User: I have a nanobody to improve against an EthD domain-containing protein from Bacteria, and I want to learn what each change teaches. Here are the two sequences, both numbered straight along the chain rather than by an antibody scheme.
Target: MHTLMVLYGQPTDPEAFRRYYTDTHLPIAQALPGAKNLRYTLNLQGPEGAAPFIAKFEADFDSAEAMGAALASPEGEAAKADTANFATGGLEILHYAS
Starting nanobody: QVQLVETGGGLVQPGGSLKLSCAASGSIRKIFVMGWYRQAPGKQRELVATMNENGNELSEDSVKGRFTISRDNAKNTVYLQMNSLKPEDTAVYYCNAIRLDRGIENYWGQGTQVTVSS

This is the structural model for those sequences.
Amino acid sequence: MHTLMVLYGQPTDPEAFRRYYTDTHLPIAQALPGAKNLRYTLNLQGPEGAAPFIAKFEADFDSAEAMGAALASPEGEAAKADTANFATGGLEILHYAS
Amino acid sequence: QVQLVETGGGLVQPGGSLKLSCAASGSIRKIFVMGWYRQAPGKQRELVATMNENGNELSEDSVKGRFTISRDNAKNTVYLQMNSLKPEDTAVYYCNAIRLDRGIENYWGQGTQVTVSS
Repeated sequence: MHTLMVLYGQPTDPEAFRRYYTDTHLPIAQALPGAKNLRYTLNLQGPEGAAPFIAKFEADFDSAEAMGAALASPEGEAAKADTANFATGGLEILHYAS
Repeated sequence: QVQLVETGGGLVQPGGSLKLSCAASGSIRKIFVMGWYRQAPGKQRELVATMNENGNELSEDSVKGRFTISRDNAKNTVYLQMNSLKPEDTAVYYCNAIRLDRGIENYWGQGTQVTVSS
């Protein structure tokens, strides 16, 4: 198993981020081929209440190769391109063996 | 152009069940993701459950184990089986469909009311 993780930085408009992410981006991310056990949160917290990130997305794949193929697919490219519509605080794409 | 028609909403007692149905009509092109959202009075619309064409699903934690999404690709239809309904599930439930083959096309139904009350 291999896990994709995306962390989204604090945006200029958190309410707009949460609405767009839920209504539009998550369904687009759902289209990733081979993605399993999709999960997310919009409620990240730091030890002092504030966090450097607003949201986390994770998905599992059978292998790192399967994850790479998904990200390079038309569906993966569409998901990456869509981040320009809401991710004003940027994002970090991470992955790990799971 | 895709049209989405929801059916199956209604009034039900706590602990009861409902099955929602949403059929997509219009374009023959591939619908990548179909699913359900809900909006309770005074709240933002939230994701309930979505499913891609290959059966991969995403659902909100509060409905896991109670709601089951399914999809009939031949009929371009998505279903939501809602069991163990609670008053907190009271909302308008909206069908959603996403196509990606010519850019992002996001379609919404008009919604069906689900009311859970004794």
Where does the nanobody sit?

Advisor: Mostly on the target's helical stretch from Glu15 to Ala31, and on the neighbouring strand from Leu38 to Thr41. In the starting design, binder Arg45 forms a salt bridge with target Asp23, and binder Asn52 and Asn56 in CDR2 hydrogen-bond to the target's backbone. CDR3 residues Ile98, Leu100 and Ile104 lie over the helical side. Structures and outcomes here are all computed; none of them is a measurement. The starting design is the first parent, and a change is carried forward only if it ranks above the parent.

User: Start in CDR3, with p.Leu100Tyr. What does the leucine do, and what follows?

Advisor: Leu100 rests against the target's Ile28, a greasy contact between two aliphatic side chains. With tyrosine the design scores below the parent, which stays as it is. The model doesn't settle on a pose it can trust, so there are no new contacts to read. Tyrosine is bulkier and more polar than leucine, and may suit this spot less well.

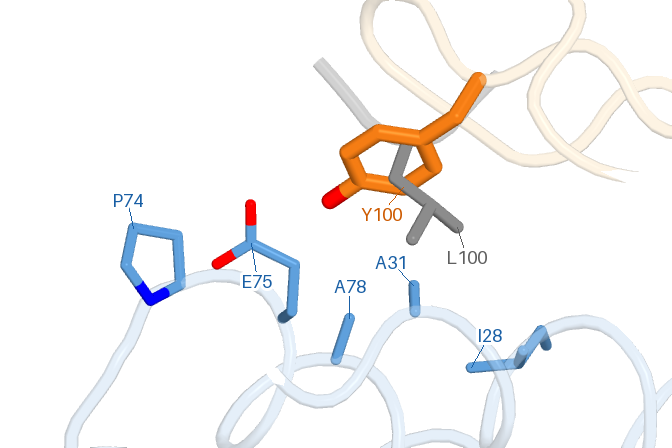
Close-up of p.Leu100Tyr, with the old side chain in gray, the new one in orange and target residues, including Ile28 and Ala31, in blue. Only one of the repeated predictions is pictured each time, with dashes for its possible hydrogen bonds; a bond that most other predictions lack is treated as absent in the text.

User: Next is p.Ile98Phe, also in CDR3.

Advisor: Ile98 touches the target's Pro27. The change brings a large predicted gain, and the phenylalanine version becomes the parent. Phe98 still meets Pro27 and now reaches the target's Thr24 too. Elsewhere the contacts are mixed: binder Phe32 gains target Gln30, while binder Gln44 loses its hydrogen bond to target Glu15. The likely reason for the gain is that a flat aromatic ring covers proline more fully than isoleucine does.

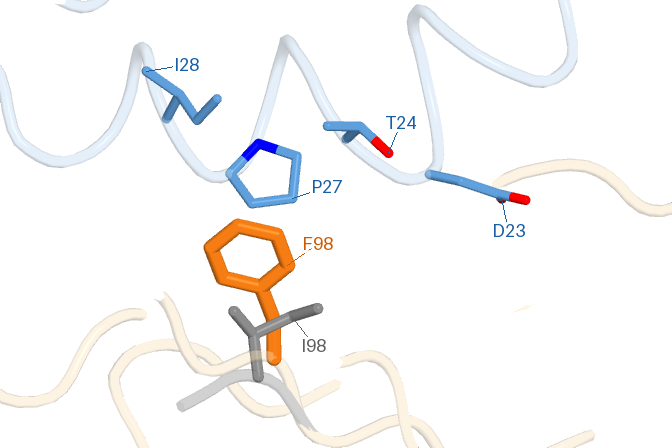
Close-up of p.Ile98Phe, the old binder laid onto the new pose, with target residues Asp23, Thr24, Pro27 and Ile28.

User: Now CDR2. What about p.Leu58Tyr?

Advisor: In the parent, Leu58 is surrounded by target residues: Leu26, Gln30, Leu38, Arg39 and Tyr40. Tyrosine is expected to reduce affinity, and by a wide margin, so the parent stays. No reliable pose comes out, so the reason has to be inferred: a larger side chain with a polar tip probably fits poorly where leucine is so closely enclosed.

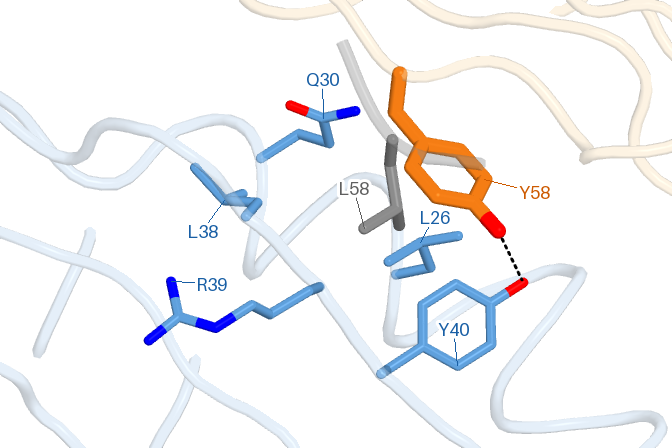
Close-up of p.Leu58Tyr with target residues Leu26, Gln30, Leu38, Arg39 and Tyr40.

User: And at the same position, something small: p.Leu58Ser?

Advisor: The leucine being replaced has the same five target neighbours. The modelled interface deteriorates, plainly though less steeply than with tyrosine, and the parent is kept. Ser58 touches only the target's Leu38 and hydrogen-bonds to its backbone. The whole pose shifts, and binder Phe32 lets go of target Gln30 and Ala31. Serine is probably too small and polar to replace leucine's nonpolar cover.

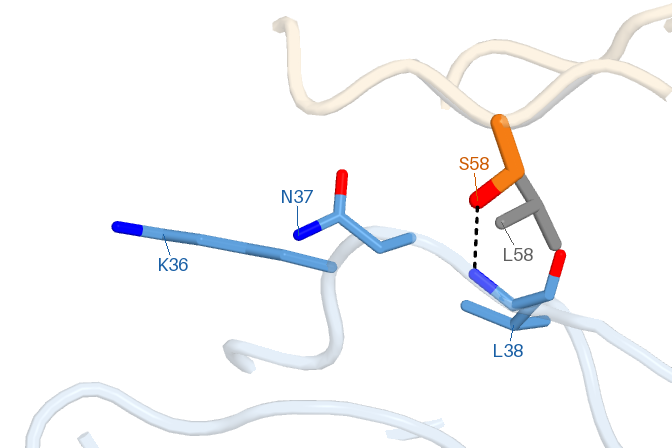
Close-up of p.Leu58Ser, the old binder laid onto the new pose, with target residues Lys36, Asn37 and Leu38.

User: Staying in CDR2, try p.Asn52Leu.

Advisor: Asn52 uses its side chain to hydrogen-bond to the backbone of the target's Gln30. Replacing it gives a large predicted loss, and the parent doesn't change. Leu52 still lies against Gln30, but its side chain cannot hydrogen-bond. Some contacts appear elsewhere, including a backbone hydrogen bond from binder Thr50 to Gln30, yet they don't make up the difference. The missing side-chain hydrogen bond is the likeliest cause.

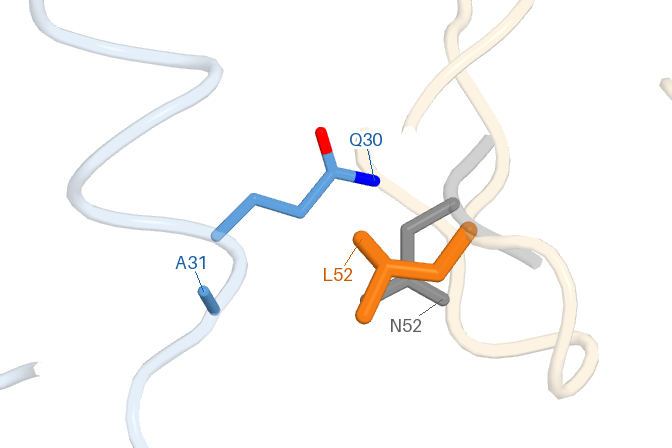
Close-up of p.Asn52Leu with target residues Gln30 and Ala31.

User: Back to position 58, this time with a charge: p.Leu58Glu.

Advisor: Leu58 still holds its place among target Leu26, Gln30, Leu38, Arg39 and Tyr40. Glutamate scores far below the parent, which remains leucine. The prediction yields no dependable pose, so whether the acid ever reaches target Arg39 can't be said. A negative charge among largely nonpolar neighbours is probably costly.

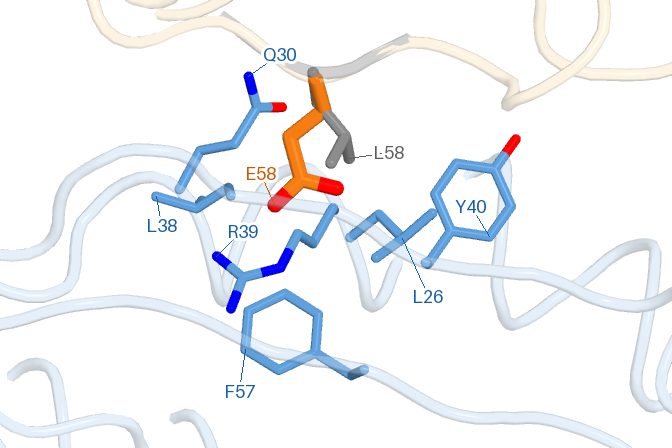
Close-up of p.Leu58Glu, the variant laid onto the earlier design's pose, with target residues including Leu26, Leu38, Arg39 and Tyr40.

User: Then CDR3 again, p.Ile104Tyr.

Advisor: In the current parent, Ile104 touches the target's Thr24. The modelled interface improves greatly with tyrosine, and this design is the new parent. Tyr104 touches both Thr24 and Ile28 on the target, and binder Gln44 regains a hydrogen bond, now to the backbone of target Glu15. One extra neighbour is modest evidence for so large a gain. Perhaps a side chain with a hydroxyl simply suits this partly polar spot better than a purely greasy one.

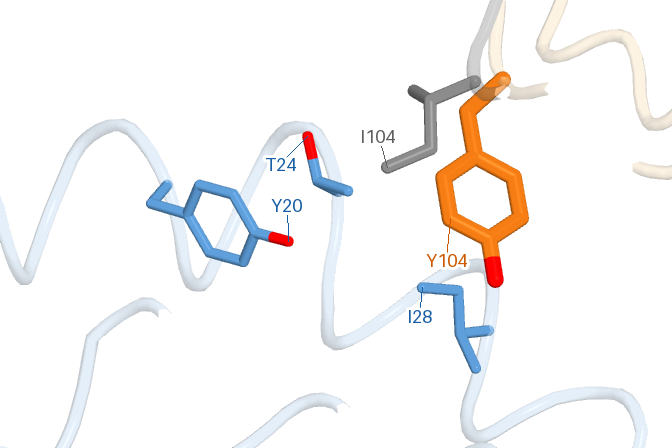
Close-up of p.Ile104Tyr with target residues Tyr20, Thr24 and Ile28.

User: What about p.Glu57Ile in CDR2?

Advisor: Glu57 pairs with the target's Leu38, backbone to backbone. With isoleucine there is a plain predicted loss, and the parent holds. That pairing disappears, leaving only faint contact with target Gln30 and Leu38, and binder Leu47 also loses its backbone hydrogen bond to target Tyr40. The lost pairing fits the result, but the contacts don't show why a different side chain should disturb the backbone.

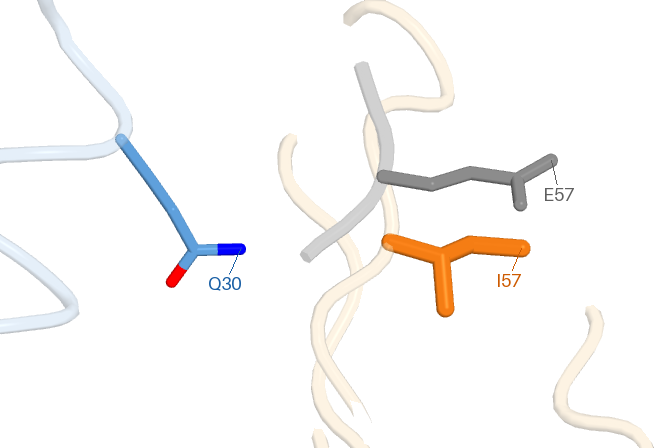
Close-up of p.Glu57Ile with target residue Gln30.

User: Position 98 now carries phenylalanine. What does p.Phe98Tyr do?

Advisor: Phe98 rests on the target's Pro27 in this parent. Tyrosine is expected to reduce affinity, so phenylalanine stays. Tyr98 keeps the Pro27 contact, but binder Val33 loses Pro27 and binder Leu47 loses target Thr22. The two side chains differ only by a hydroxyl, so that added polarity beside a nonpolar proline is the probable drawback.

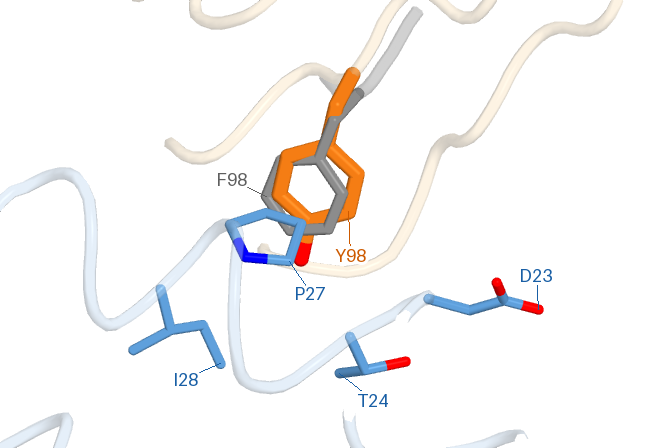
Close-up of p.Phe98Tyr with target residues Asp23, Thr24, Pro27 and Ile28.

User: Position 58 once more, with the largest side chain: p.Leu58Trp.

Advisor: Leu58 now touches the target's Leu26, Gln30, Leu38 and Arg39. Tryptophan sends the design far below the parent, and leucine is retained. Again the model gives no pose worth reading. Tryptophan is nonpolar enough, so its bulk is the likelier problem.

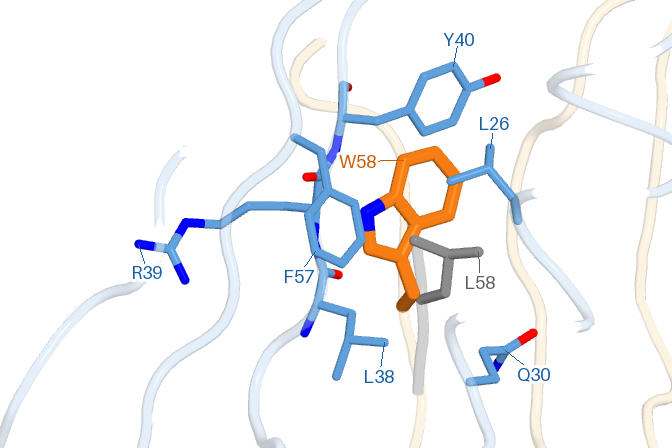
Close-up of p.Leu58Trp, the variant laid onto the earlier design's pose, with target residues including Leu26, Gln30, Leu38 and Arg39.

User: Is the tyrosine at 104 needed? Consider p.Tyr104Ser.

Advisor: Tyr104 touches target Thr24 and Ile28. Swapping it for serine leaves the prediction about level, and the parent keeps its tyrosine. Ser104 has only slight contact with the same two residues. So the aromatic ring seems to add little here. Tyrosine and serine share a hydroxyl that isoleucine lacks, which may be what matters, though the contacts don't prove it.

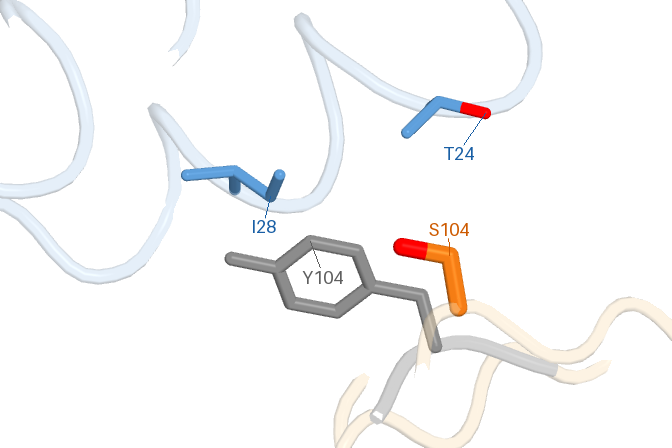
Close-up of p.Tyr104Ser with target residues Thr24 and Ile28.

User: And p.Phe98Leu, which keeps position 98 greasy but drops the ring?

Advisor: Phe98 sits on the target's Pro27. The predicted loss is large, and the parent stands. Leu98 still touches Pro27, but binder Phe32 no longer meets target Gln30 or Ala31. Being nonpolar is apparently not enough at 98; the aromatic ring seems to matter.

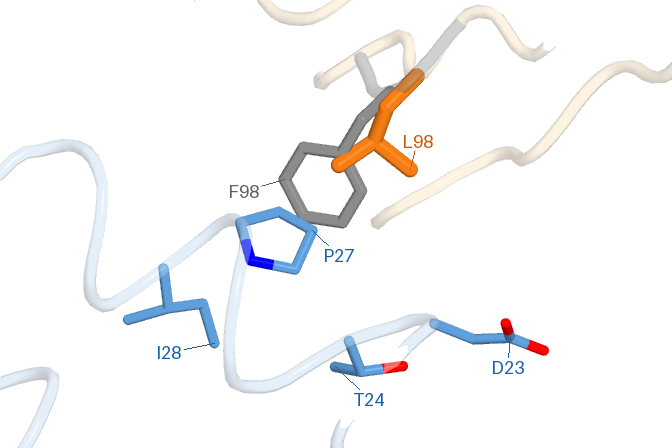
Close-up of p.Phe98Leu with target residues Asp23, Thr24, Pro27 and Ile28.

User: The parent has changed since serine was tried at 58. Does p.Leu58Ser look different now?

Advisor: Leu58 contacts target Leu26, Gln30, Leu38 and Arg39 in this parent. The modelled interface deteriorates sharply, more than it did in the earlier background, and leucine stays. This time no trustworthy pose emerges. The inference is unchanged: serine is too small and polar to do leucine's work.

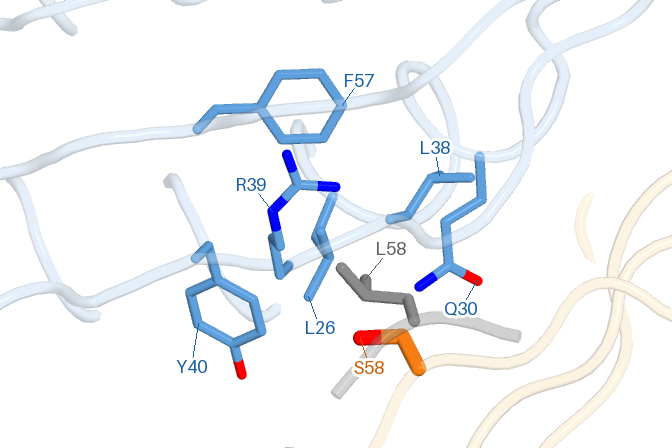
Close-up of p.Leu58Ser in the newer parent, with target residues including Leu26, Gln30, Leu38 and Arg39.

User: Over to p.Asn56Thr, in CDR2.

Advisor: Asn56 makes two hydrogen bonds: its backbone to the target's Gln30, and its side chain to the backbone of target Ala35. Threonine is expected to enhance affinity, a clear step up, and it joins the parent. Thr56 keeps the backbone bond to Gln30, gives up the one to Ala35, and touches target Leu38 instead. Threonine is less polar than asparagine, which probably suits a place beside leucine.

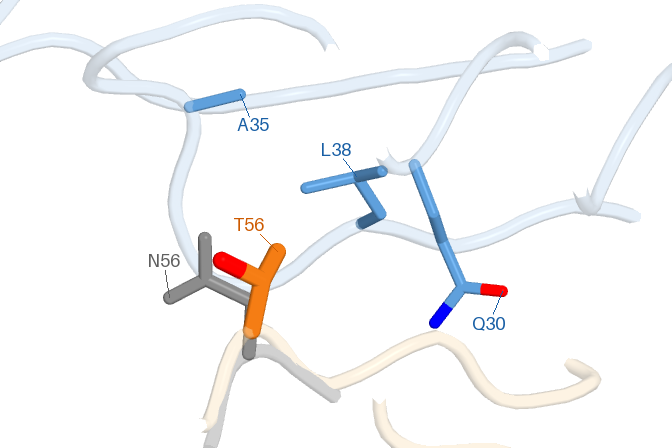
Close-up of p.Asn56Thr with target residues Gln30, Ala35 and Leu38.

User: Target Asp23 is close to position 98. What about p.Phe98Arg?

Advisor: Phe98 touches Pro27 on the target, not Asp23. Arginine scores below the parent, so phenylalanine remains. Arg98 does reach Asp23, touching it and hydrogen-bonding to its backbone, and it keeps Pro27. However, binder Phe32 loses target Gln30 and Ala31, and binder Val33 loses Gln30. The new polar contact seems not to repay the loss of a nonpolar ring.

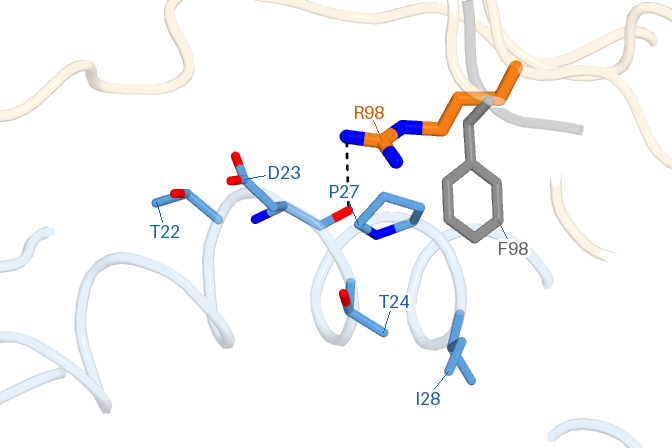
Close-up of p.Phe98Arg with target residues Thr22, Asp23, Thr24, Pro27 and Ile28.

User: Does threonine's hydroxyl matter at 56? Take p.Thr56Val.

Advisor: Thr56 has its backbone hydrogen bond to target Gln30 and its contact with target Leu38. Valine makes next to no difference to the prediction, and threonine is kept. Val56 retains the backbone bond, though the Leu38 contact is no longer seen. Valine is close to threonine in size, so the hydroxyl is probably not essential.

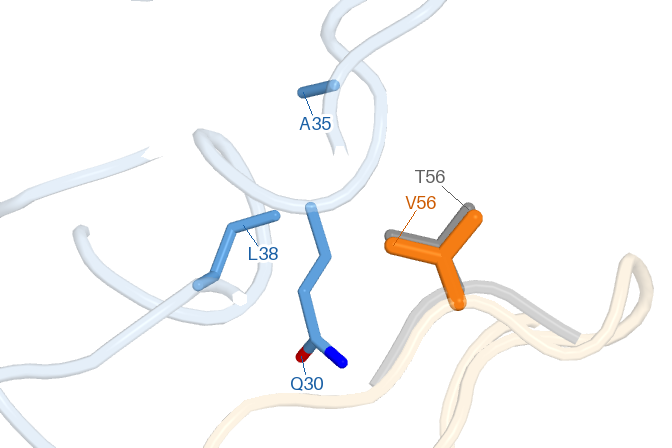
Close-up of p.Thr56Val with target residues Gln30, Ala35 and Leu38.

User: And p.Ser59Asp, at the end of CDR2?

Advisor: Ser59 pairs backbone to backbone with the target's Leu38 and Tyr40. Aspartate ranks on a par with the parent, so serine stays. Asp59 makes the same backbone pairings, and its side chain shows no contact of its own, which fits the flat result.

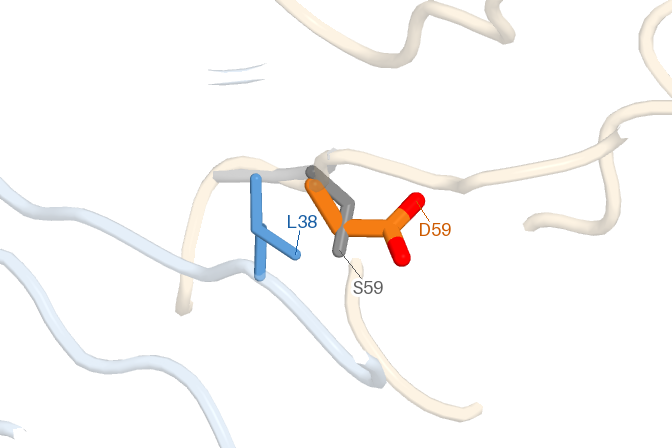
Close-up of p.Ser59Asp with target residue Leu38.

User: Which design comes out on top, and what does this target want from a binder?

Advisor: The best design is the starting nanobody with p.Ile98Phe, p.Ile104Tyr and p.Asn56Thr, and it is predicted to be far better than the start.
Best design: QVQLVETGGGLVQPGGSLKLSCAASGSIRKIFVMGWYRQAPGKQRELVATMNENGTELSEDSVKGRFTISRDNAKNTVYLQMNSLKPEDTAVYYCNAFRLDRGYENYWGQGTQVTVSS

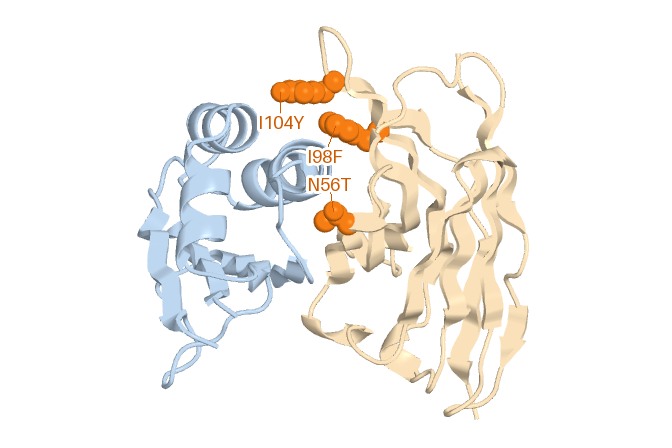
The whole final complex, target in pale blue and binder in pale orange, with the three changed side chains as orange spheres.

Whether it really binds is unknown, so take what follows as what the predictions favor. At binder position 58, keep leucine: it nestles among target Leu26, Gln30, Leu38 and Arg39, and tyrosine, tryptophan, glutamate and serine all rank lower. At 98, over target Pro27, choose phenylalanine; isoleucine, leucine, tyrosine and arginine all fall short, so the site seems to want a ring without added polarity or charge. At 52, keep a side chain that can hydrogen-bond to the backbone of target Gln30, as asparagine does and leucine can't.

Position 56 favors threonine or valine over asparagine, so a compact, less polar side chain looks suitable. Position 104 accepts tyrosine or serine and prefers either to isoleucine, though the contacts leave the reason open. Leucine at 100 and glutamate at 57 each outrank the one replacement tried, which is thinner evidence. Position 59 tolerates aspartate, since its contacts run through the backbone. Binder Arg45, in its salt bridge with target Asp23, is never varied, so keeping it is sensible but untested. Above all, avoid trading snug nonpolar cover at 58 or 98 for polarity or charge, even when a new hydrogen bond appears in return.